The target was a WbqC family protein from a Flavobacteriales bacterium: MNSIVATLPYGGSITLWAYMVQATHVILEKHDHYQKQTQRNRLYIHGANGKLLLSIPVKHLGKEGHQHYKDVQIDNSFSWQGQHWKSLEAAYRSSPYFEFYEDEIEFIFQKRFTNLYAFNNTFFKIIQGLLGVSFELSFTQSYDKEVGHHDIRPQQEVKSNPTVAEVSYTQVFADKHGFIPNLSVLDLLFNKGPESLYLLRNCSLSK

The starting binder was this nanobody: QVQLQESGGGLVQAGGSLRLSCAASGNIFIFNLMGWYRQAPGKEREFVAAIKGDGKAAYADSVKGRFTISRDNAKNTVYLQMNSLKPEDTAVYYCASESWIYWGQGTQVTVSS

Predicted starting complex, target first:
């Protein structure tokens, strides 16, 4: 039995998805505090000008500062869904599989969300379905700093030195910028399509 | 548990056509990304075509315009219509399902010049 514990991301990196698809049981953290500048509201794509950050704007709850991740509100005063979709379209429309996945991914950028965790959970399910991966999925019932499973959460923190999955494939703009590793799993999906799960399952991850 | 059974392979002259079938049985997931892969001797397995449950399809560049994937969801069957066949299409063709966890045993396609 190979179980992992991970933070629920905005989309998720190739490395995170490699860990998840190589596990038999994925446990998503639901009781952590929100931390800025993390994968909780950030993902990276390979745009025409190189590595591009997409960041979901979140509402600040002011002077008290700290809030649980599951309670974070999206700041919809910004047109972020339209901007993120346009960035994805510009980066990937010329990729082999953008049109194959377009409708499912565009959906999450057209539906209104107010809660960040709910948005990320819905996006997780869409990506899981597009990859076609079936693993046992559950959620933590409380936050524990130490867990009895393989804990990926520290690698998802700002100051981590994470393992990077070794996945090799052709990227749309690699001629201009070279290969950029460990981007959003969307980069893999749009470039490799139905082969993406195989690549994630068979890639090397360090200890 | 899913079982996949390919049929329809054989020997065909260059420029000819074949239609492969893949019948799926067992506990098939509704989301059901299904597809065809092929492997020539001494080569790595390569993607040919895939189809989603809603009928949207994708193809490898080498087969676009010549191959058509389709599905009959009532019969849990996926088809690959192969037209304008070339000697380089010679391979064992595998049906795959459920995130490429389940594979058929393969059916041989041989295209003579």
């Amino acid at each position: 039995m190979n179980s992992i514990v991970a933070t629920l991301p905005y989309g998720g990196s190739i490395t995170l998805w490699a860990y998840m698809v190589q596990a038999t049981h994925v446990i998503l953290e639901k009781h952590d505090h929100y931390q800025k500048q993390t994968q909780r509201n950030r993902l990276y794509i390979h745009g025409a000008n190189g590595k591009l950050l997409l960041s979901i704007p979140v509402k600040h709850l002011g002077k008290e500062g700290h809030q649980h991740y599951k309670d974070v509100q999206i700041d919809n005063s910004f047109s972020w869904q339209g901007q993120h979709w346009k960035s994805l379209e510009a980066a990937y429309r010329s990729s082999p599989y953008f049109e194959f996945y377009e409708d499912e991914i565009e959906f999450i950028f057209q539906k209104r969300f107010t809660n960040l965790y709910a948005f990320n959970n819905t996006f997780f399910k869409i990506i899981q379905g597009l990859l076609g991966v079936s693993f046992e999925l559950s959620f933590t019932q409380s936050y524990d700093k130490e867990v009895g499973h393989h804990d990926i959460r520290p690698q998802q923190e700002v100051k981590s030195n994470p393992t990077v999955a070794e996945v090799s494939y052709t990227q749309v703009f690699a001629d201009k910028h070279g290969f950029i590793p460990n981007l959003s799993v969307l980069d893999l999906l749009f470039n490799k399509g139905p082969e993406s799960l195989y690549l994630l399952r068979n890639c090397s991850l360090s200890k | 548990q899913v079982q996949l059974q390919e049929s329809g392979g054989g020997l065909v002259q260059a420029g000819g056509s074949l239609r492969l079938s893949c019948a799926a049985s067992g506990n098939i997931f509704i989301f059901n990304l299904m597809g065809w892969y092929r492997q020539a001797p001494g080569k790595e397995r390569e993607f040919v075509a895939a189809i989603k449950g809603d009928g949207k399809a994708a193809y490898a560049d080498s087969v676009k315009g010549r191959f058509t994937i389709s599905r009959d969801n009532a019969k849990n069957t996926v088809y690959l219509q192969m037209n304008s066949l070339k000697p380089e299409d010679t391979a064992v063709y595998y049906c795959a399902s459920e995130s490429w966890i389940y594979w058929g045993q393969g059916t041989q396609v041989t295209v003579s010049s």

Each effect on binding you'll hear about came from structure prediction, not from the bench. Numbering runs sequentially along each chain, with no antibody scheme.

Let's look at the site. Target Phe100 sat against the binder's Leu33, Lys52 and Ala58, and target Pro194 against framework Tyr37 and Phe47. Binder Lys52 and Lys56 formed salt bridges with target Glu104 and Asp103, respectively.

## Trial 1

Here's what F31I, A50S and I101M did to this binder: they lowered its predicted affinity. Binder Phe31 and Ile101 had no steady contacts, while Ala50 grazed target Phe100 and Pro194. A hydroxyl may suit that nonpolar spot poorly, but the variant had no reliable pose to inspect. We kept the starting design.

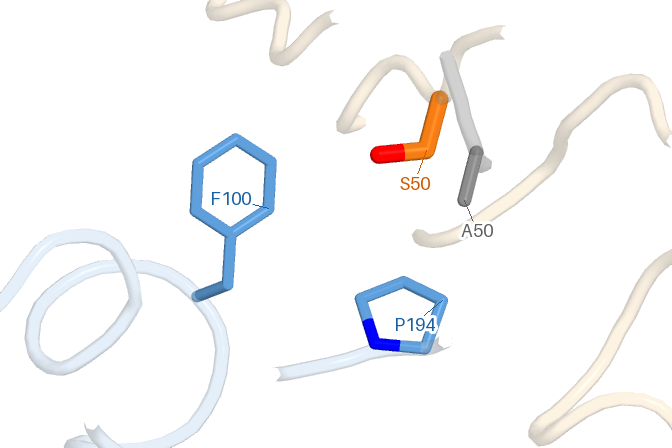
A50S beside target Phe100 and Pro194, with the old side chain gray, the new one orange and target residues blue. Only one of the repeated predictions is pictured each time, with dashes for its possible hydrogen bonds; the discussion ignores those that don't recur across predictions.

## Trial 2

The K52L, D54S, A57G, W100R variant showed greatly improved binding in the model, and became the running best. In CDR2, Lys52 had bonded to target Glu104 and the Phe100 backbone. Leucine gave that up and nestled against target Phe100, Tyr101 and Leu130, a natural home for a hydrocarbon. Ser54 hydrogen-bonded to Glu104, which the previously idle aspartate may have repelled. Gly57, like alanine, only brushed Phe100.

In CDR3, Trp100 had scarcely reached target Pro194, whereas arginine formed a salt bridge with target Glu195 and lay against Tyr198. The pose also shifted, bringing binder Asn32 onto target Gly129 and bonding binder Lys56 to the target's Glu99 backbone. No single mutation can claim the gain.

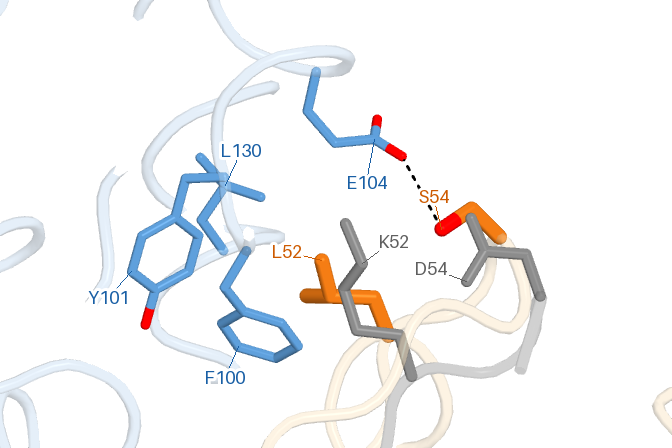
K52L and D54S with target Phe100, Tyr101, Glu104 and Leu130.

## Trial 3

In silico, F29G, A50G and K56R sharply lowered affinity for the target. The glycines cost the binder Phe29's packing on target Ser134 and Ala50's on Pro194. Arg56 kept lysine's contacts and added packing on target Glu99, so I suspect the glycines, which removed surface and probably loosened the loops.

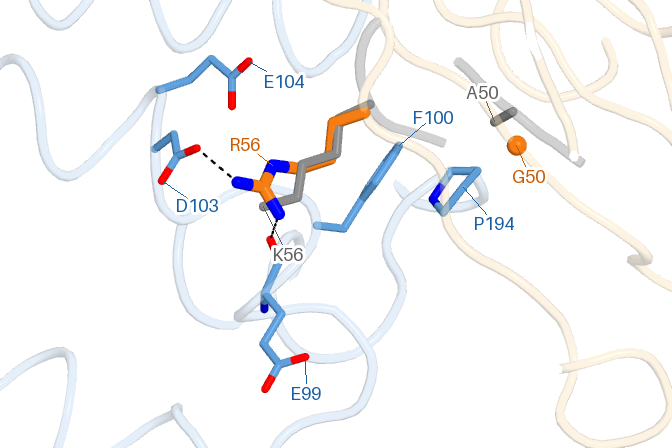
K56R and A50G with target Glu99, Phe100, Asp103, Glu104 and Pro194.

## Trial 4

The N32S, L52K, S99G, R100F variant was predicted to bind far less avidly than the running best. Binder Ser32 lost touch with target Gly129. Lys52 regained target Glu104 but abandoned Tyr101 and Leu130, and binder Ser54 lost its bond to that glutamate. Gly99 shed serine's contacts with target Leu197 and Tyr198 almost entirely, and binder Phe100 settled on Pro194, without arginine's salt bridge. Any of these losses could have contributed.

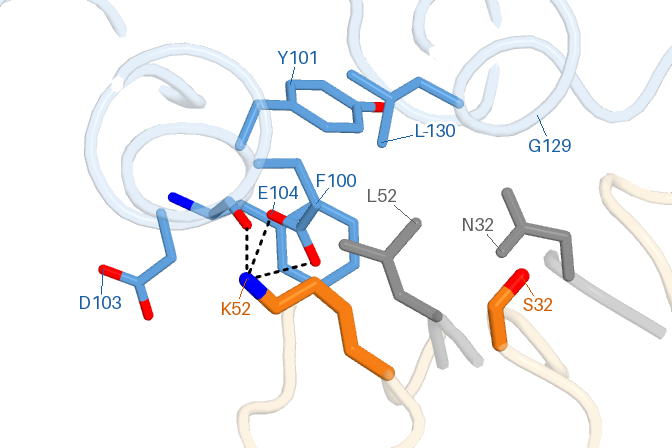
L52K and N32S with target Phe100, Tyr101, Glu104, Gly129 and Leu130.

## Trial 5

For L33E, S54T and R100V, the computed call was much worse, with no dependable pose. Binder Leu33 had packed on target Phe100, where a carboxylate would be costly to bury. Valine could not replace arginine's pairing with target Glu195, though threonine retained a hydroxyl that might have reached Glu104.

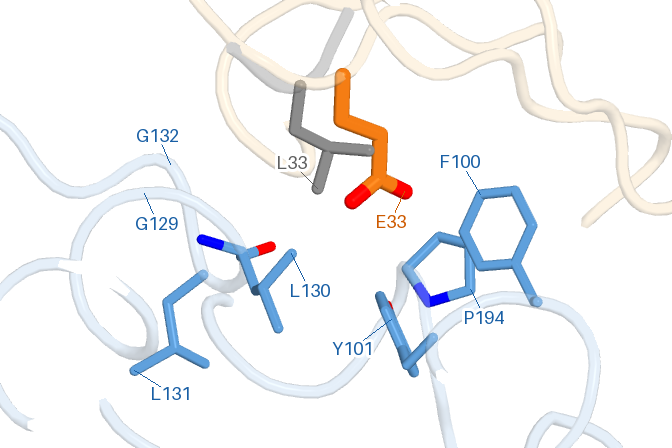
L33E with target Phe100, Tyr101, Leu130 and Pro194.

## Trial 6

Here's what L52K and R100F did together: predicted affinity fell steeply, and the binder could not be placed with confidence. This pair put a charge beside target Phe100, Tyr101 and Leu130, and removed the one facing target Glu195. It was damaging even without trial 4's other mutations, though we can't divide the blame.

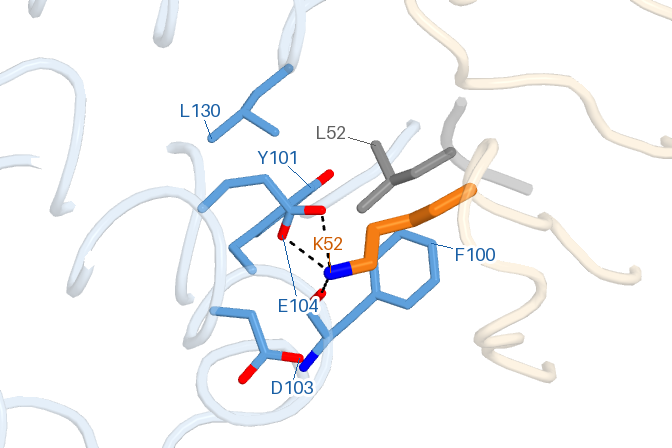
L52K with target Phe100, Tyr101, Glu104 and Leu130.

## Trial 7

The I30H, A50V, G57L variant showed greatly reduced binding in the prediction, and no convincing pose. Binder Ile30 had no steady partner, but Ala50 and Gly57 lay near target Pro194 and Phe100. Larger side chains may simply not have fitted there.

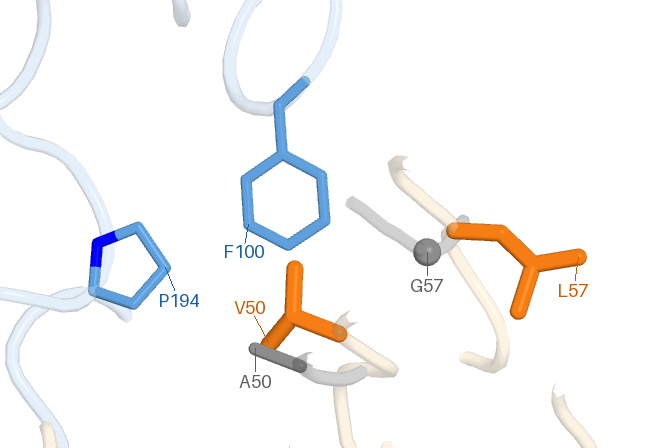
A50V and G57L with target Phe100 and Pro194.

## Trial 8

In silico, F29L, A50F and E98F cut affinity drastically and left the pose uncertain. Consider what binder Glu98 had been doing: packing on target Val133, hydrogen-bonding to Ser134 and forming a salt bridge with Arg201. Phenylalanine has no polar group for that work. A ring at binder position 50 may also have crowded target Pro194, while Leu29 offered less surface to Ser134.

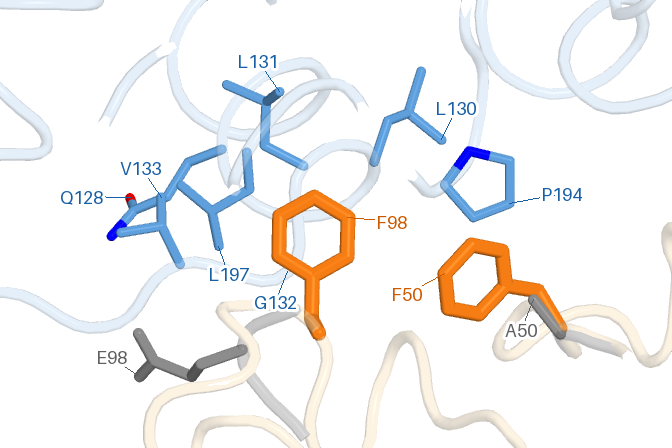
E98F and A50F, laid onto the earlier design's pose, with target Leu130, Val133, Pro194 and Leu197.

## Trial 9

The I30F, L52F, S99P variant was expected to bind much less avidly than the running best, and had no trustworthy pose. Binder Ile30 had no steady contact to lose. A rigid ring may have overfilled Leu52's place against target Phe100, Tyr101 and Leu130. Proline could have strained CDR3, where Ser99 had bonded to the backbone of target Tyr198.

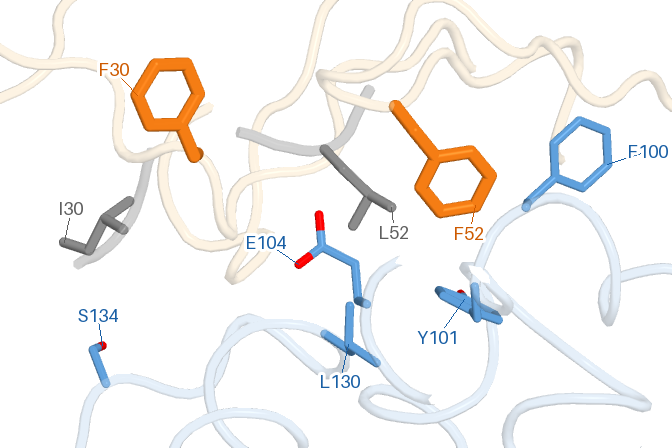
L52F and I30F with target Phe100, Tyr101, Leu130 and Ser134.

## Trial 10

For S99G and I101L, the computed call was better, and both went into the running best. Binder Ser99's hydrogen bond to target Tyr198 and packing on Leu197 dwindled to glancing contacts. Binder Leu101 only skimmed target Arg201, where isoleucine had packed. So the contacts don't explain this gain; perhaps glycine let CDR3 relax. Notice that S99G had also been in trial 4, where its companions probably did the harm.

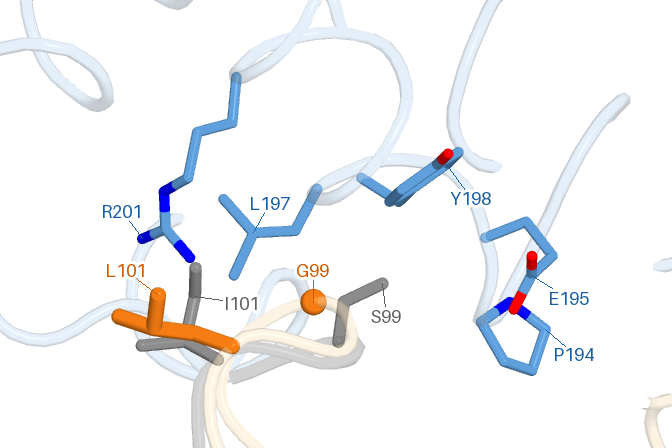
S99G and I101L with target Leu197, Tyr198 and Arg201.

## Trial 11

Here's what A50S, A58Q and E98L did: they greatly lowered predicted affinity, leaving no credible pose. Again the binder lost the carboxylate that held target Ser134 and Arg201. It also gained polar groups where its alanines had rested on target Pro194, Tyr97 and Phe100, plausibly another mismatch.

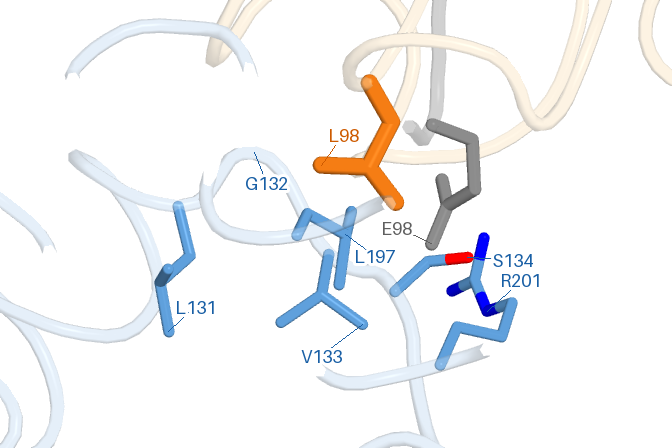
E98L, laid onto the earlier design's pose, with target Val133, Ser134 and Arg201.

## Trial 12

The K56W, R100W variant showed much weaker modelled binding, and its placement was unreliable. Binder Lys56 had bonded to the target's Glu99 backbone and packed on Phe100, while binder Arg100 paired with Glu195. Bulky, neutral rings probably served these acidic surroundings poorly.

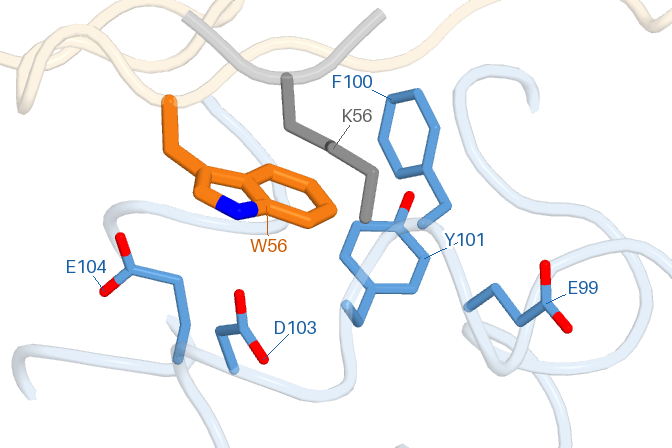
K56W with target Glu99, Phe100, Asp103 and Glu104.

## Trial 13

In silico, F29P and R100F lowered affinity substantially. Binder Pro29 lost phenylalanine's packing on target Gln128 and Ser134. Binder Phe100 still lay against target Tyr198, but the salt bridge to Glu195 was gone, hinting that packing there was not enough.

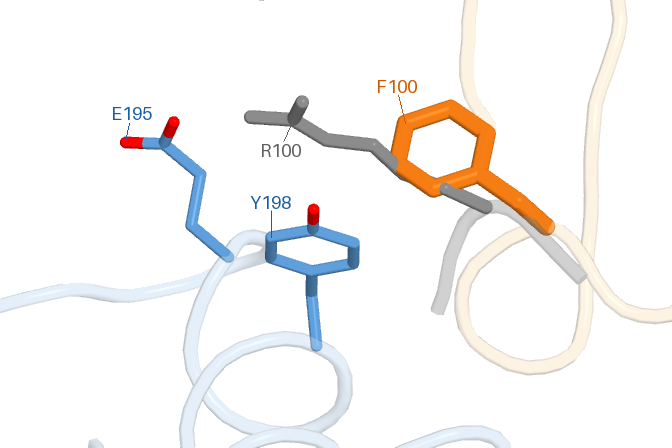
R100F with target Glu195 and Tyr198.

## Trial 14

The F29S, N32T, R100L variant was predicted to bind far less avidly than the running best. Binder Leu100 likewise kept target Tyr198 and lost Glu195. In CDR1, Ser29 made no lasting contact and Thr32 barely reached target Gly129. Binder Lys56 regained a salt bridge with target Asp103, apparently too little compensation.

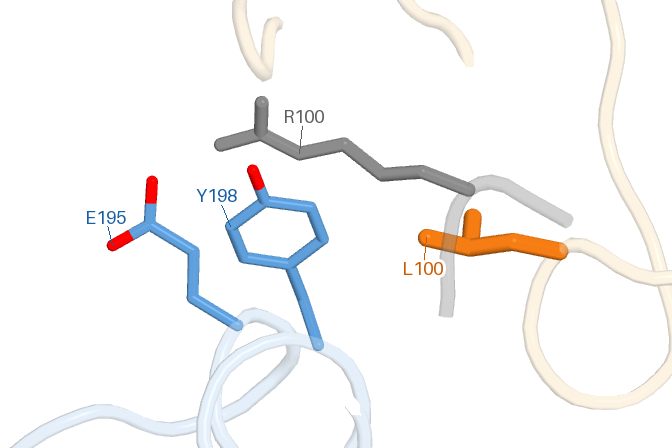
R100L with target Glu195 and Tyr198.

## Trial 15

For L52F, K56Y and A58G, the computed call was much worse, without a well-defined pose. These mutations disturbed binder residues that all packed on target Phe100. The new rings may have crowded it, while glycine removed the methyl group that also touched target Tyr97.

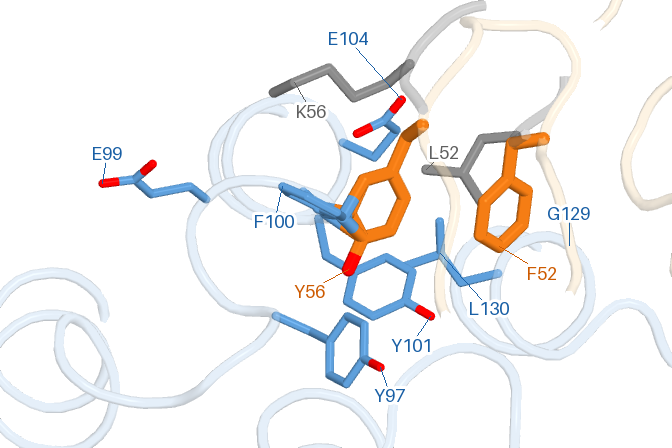
L52F and K56Y with target Tyr97, Glu99, Phe100, Tyr101 and Leu130.

## Trial 16

Here's what I28L, F29S, I30R and R100F did: they lowered predicted affinity, though less severely. Binder positions 28 and 30 had no steady contacts before or after, while Phe29's packing and Arg100's salt bridge vanished. Binder Asn32 gained a hydrogen bond to target Gly129, and Leu101 packed on target Arg201, which may have softened the loss.

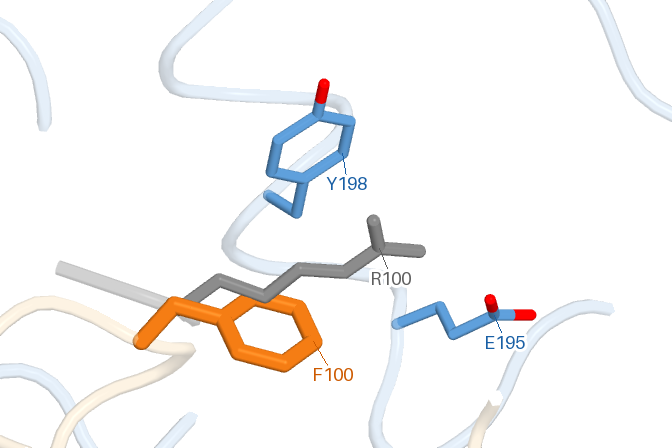
R100F beside target Glu195 and Tyr198.

## Trial 17

The I28L, I30S, F31I variant showed improved binding in the model, and was carried forward. Binder Ser30 hydrogen-bonded to target Ser134, something isoleucine's side chain could not do. Positions 28 and 31 still had no steady contacts, but binder Phe29 now packed on target Gly129, and Asn32 bonded to its backbone. CDR1 seemed better seated, though no mutation was tested alone.

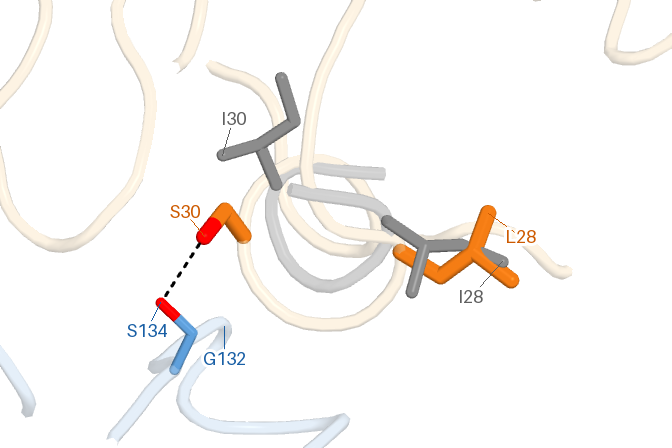
I30S and I28L with target Gly132 and Ser134.

## What the target wants

The best design overall combined the mutations of trials 2, 10 and 17, with a confident interface and far better predicted binding than the start: QVQLQESGGGLVQAGGSLRLSCAASGNLFSINLMGWYRQAPGKEREFVAAILGSGKGAYADSVKGRFTISRDNAKNTVYLQMNSLKPEDTAVYYCASEGRLYWGQGTQVTVSS

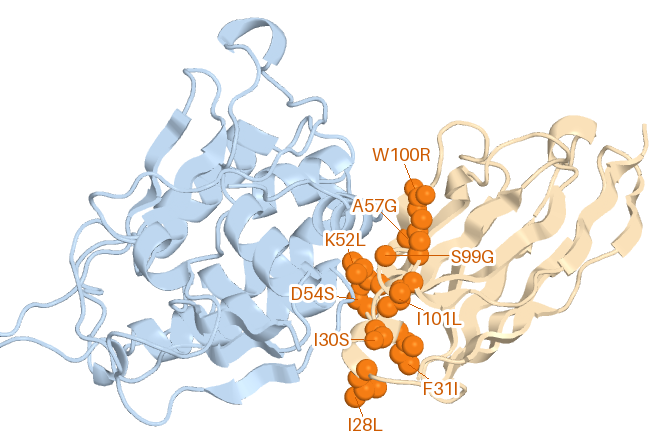
The whole final complex, target pale blue and binder pale orange, with side chains that differ from the start as orange spheres.

So what did the predictions favor? Remember that mutations came in groups, so these are inferences. Around target Tyr97, Phe100, Tyr101, Leu130 and Pro194, they favored modest nonpolar side chains: binder Leu33, Leu52, Ala50 and Ala58, supported by framework Phe47.

They also favored complementary polar groups: binder Glu98 for target Ser134 and Arg201, Arg100 and Tyr37 for target Glu195, and Lys56 for the target's Glu99 backbone. Along target Gln128, Gly129 and Ser134, they preferred an aromatic binder Phe29, with Ser30 and Asn32 supplying hydrogen bonds.

They argued against adding bulk or buried charge near target Phe100 and Pro194, against shrinking binder Phe29, and against trading binder Glu98 or Arg100 for hydrophobic residues.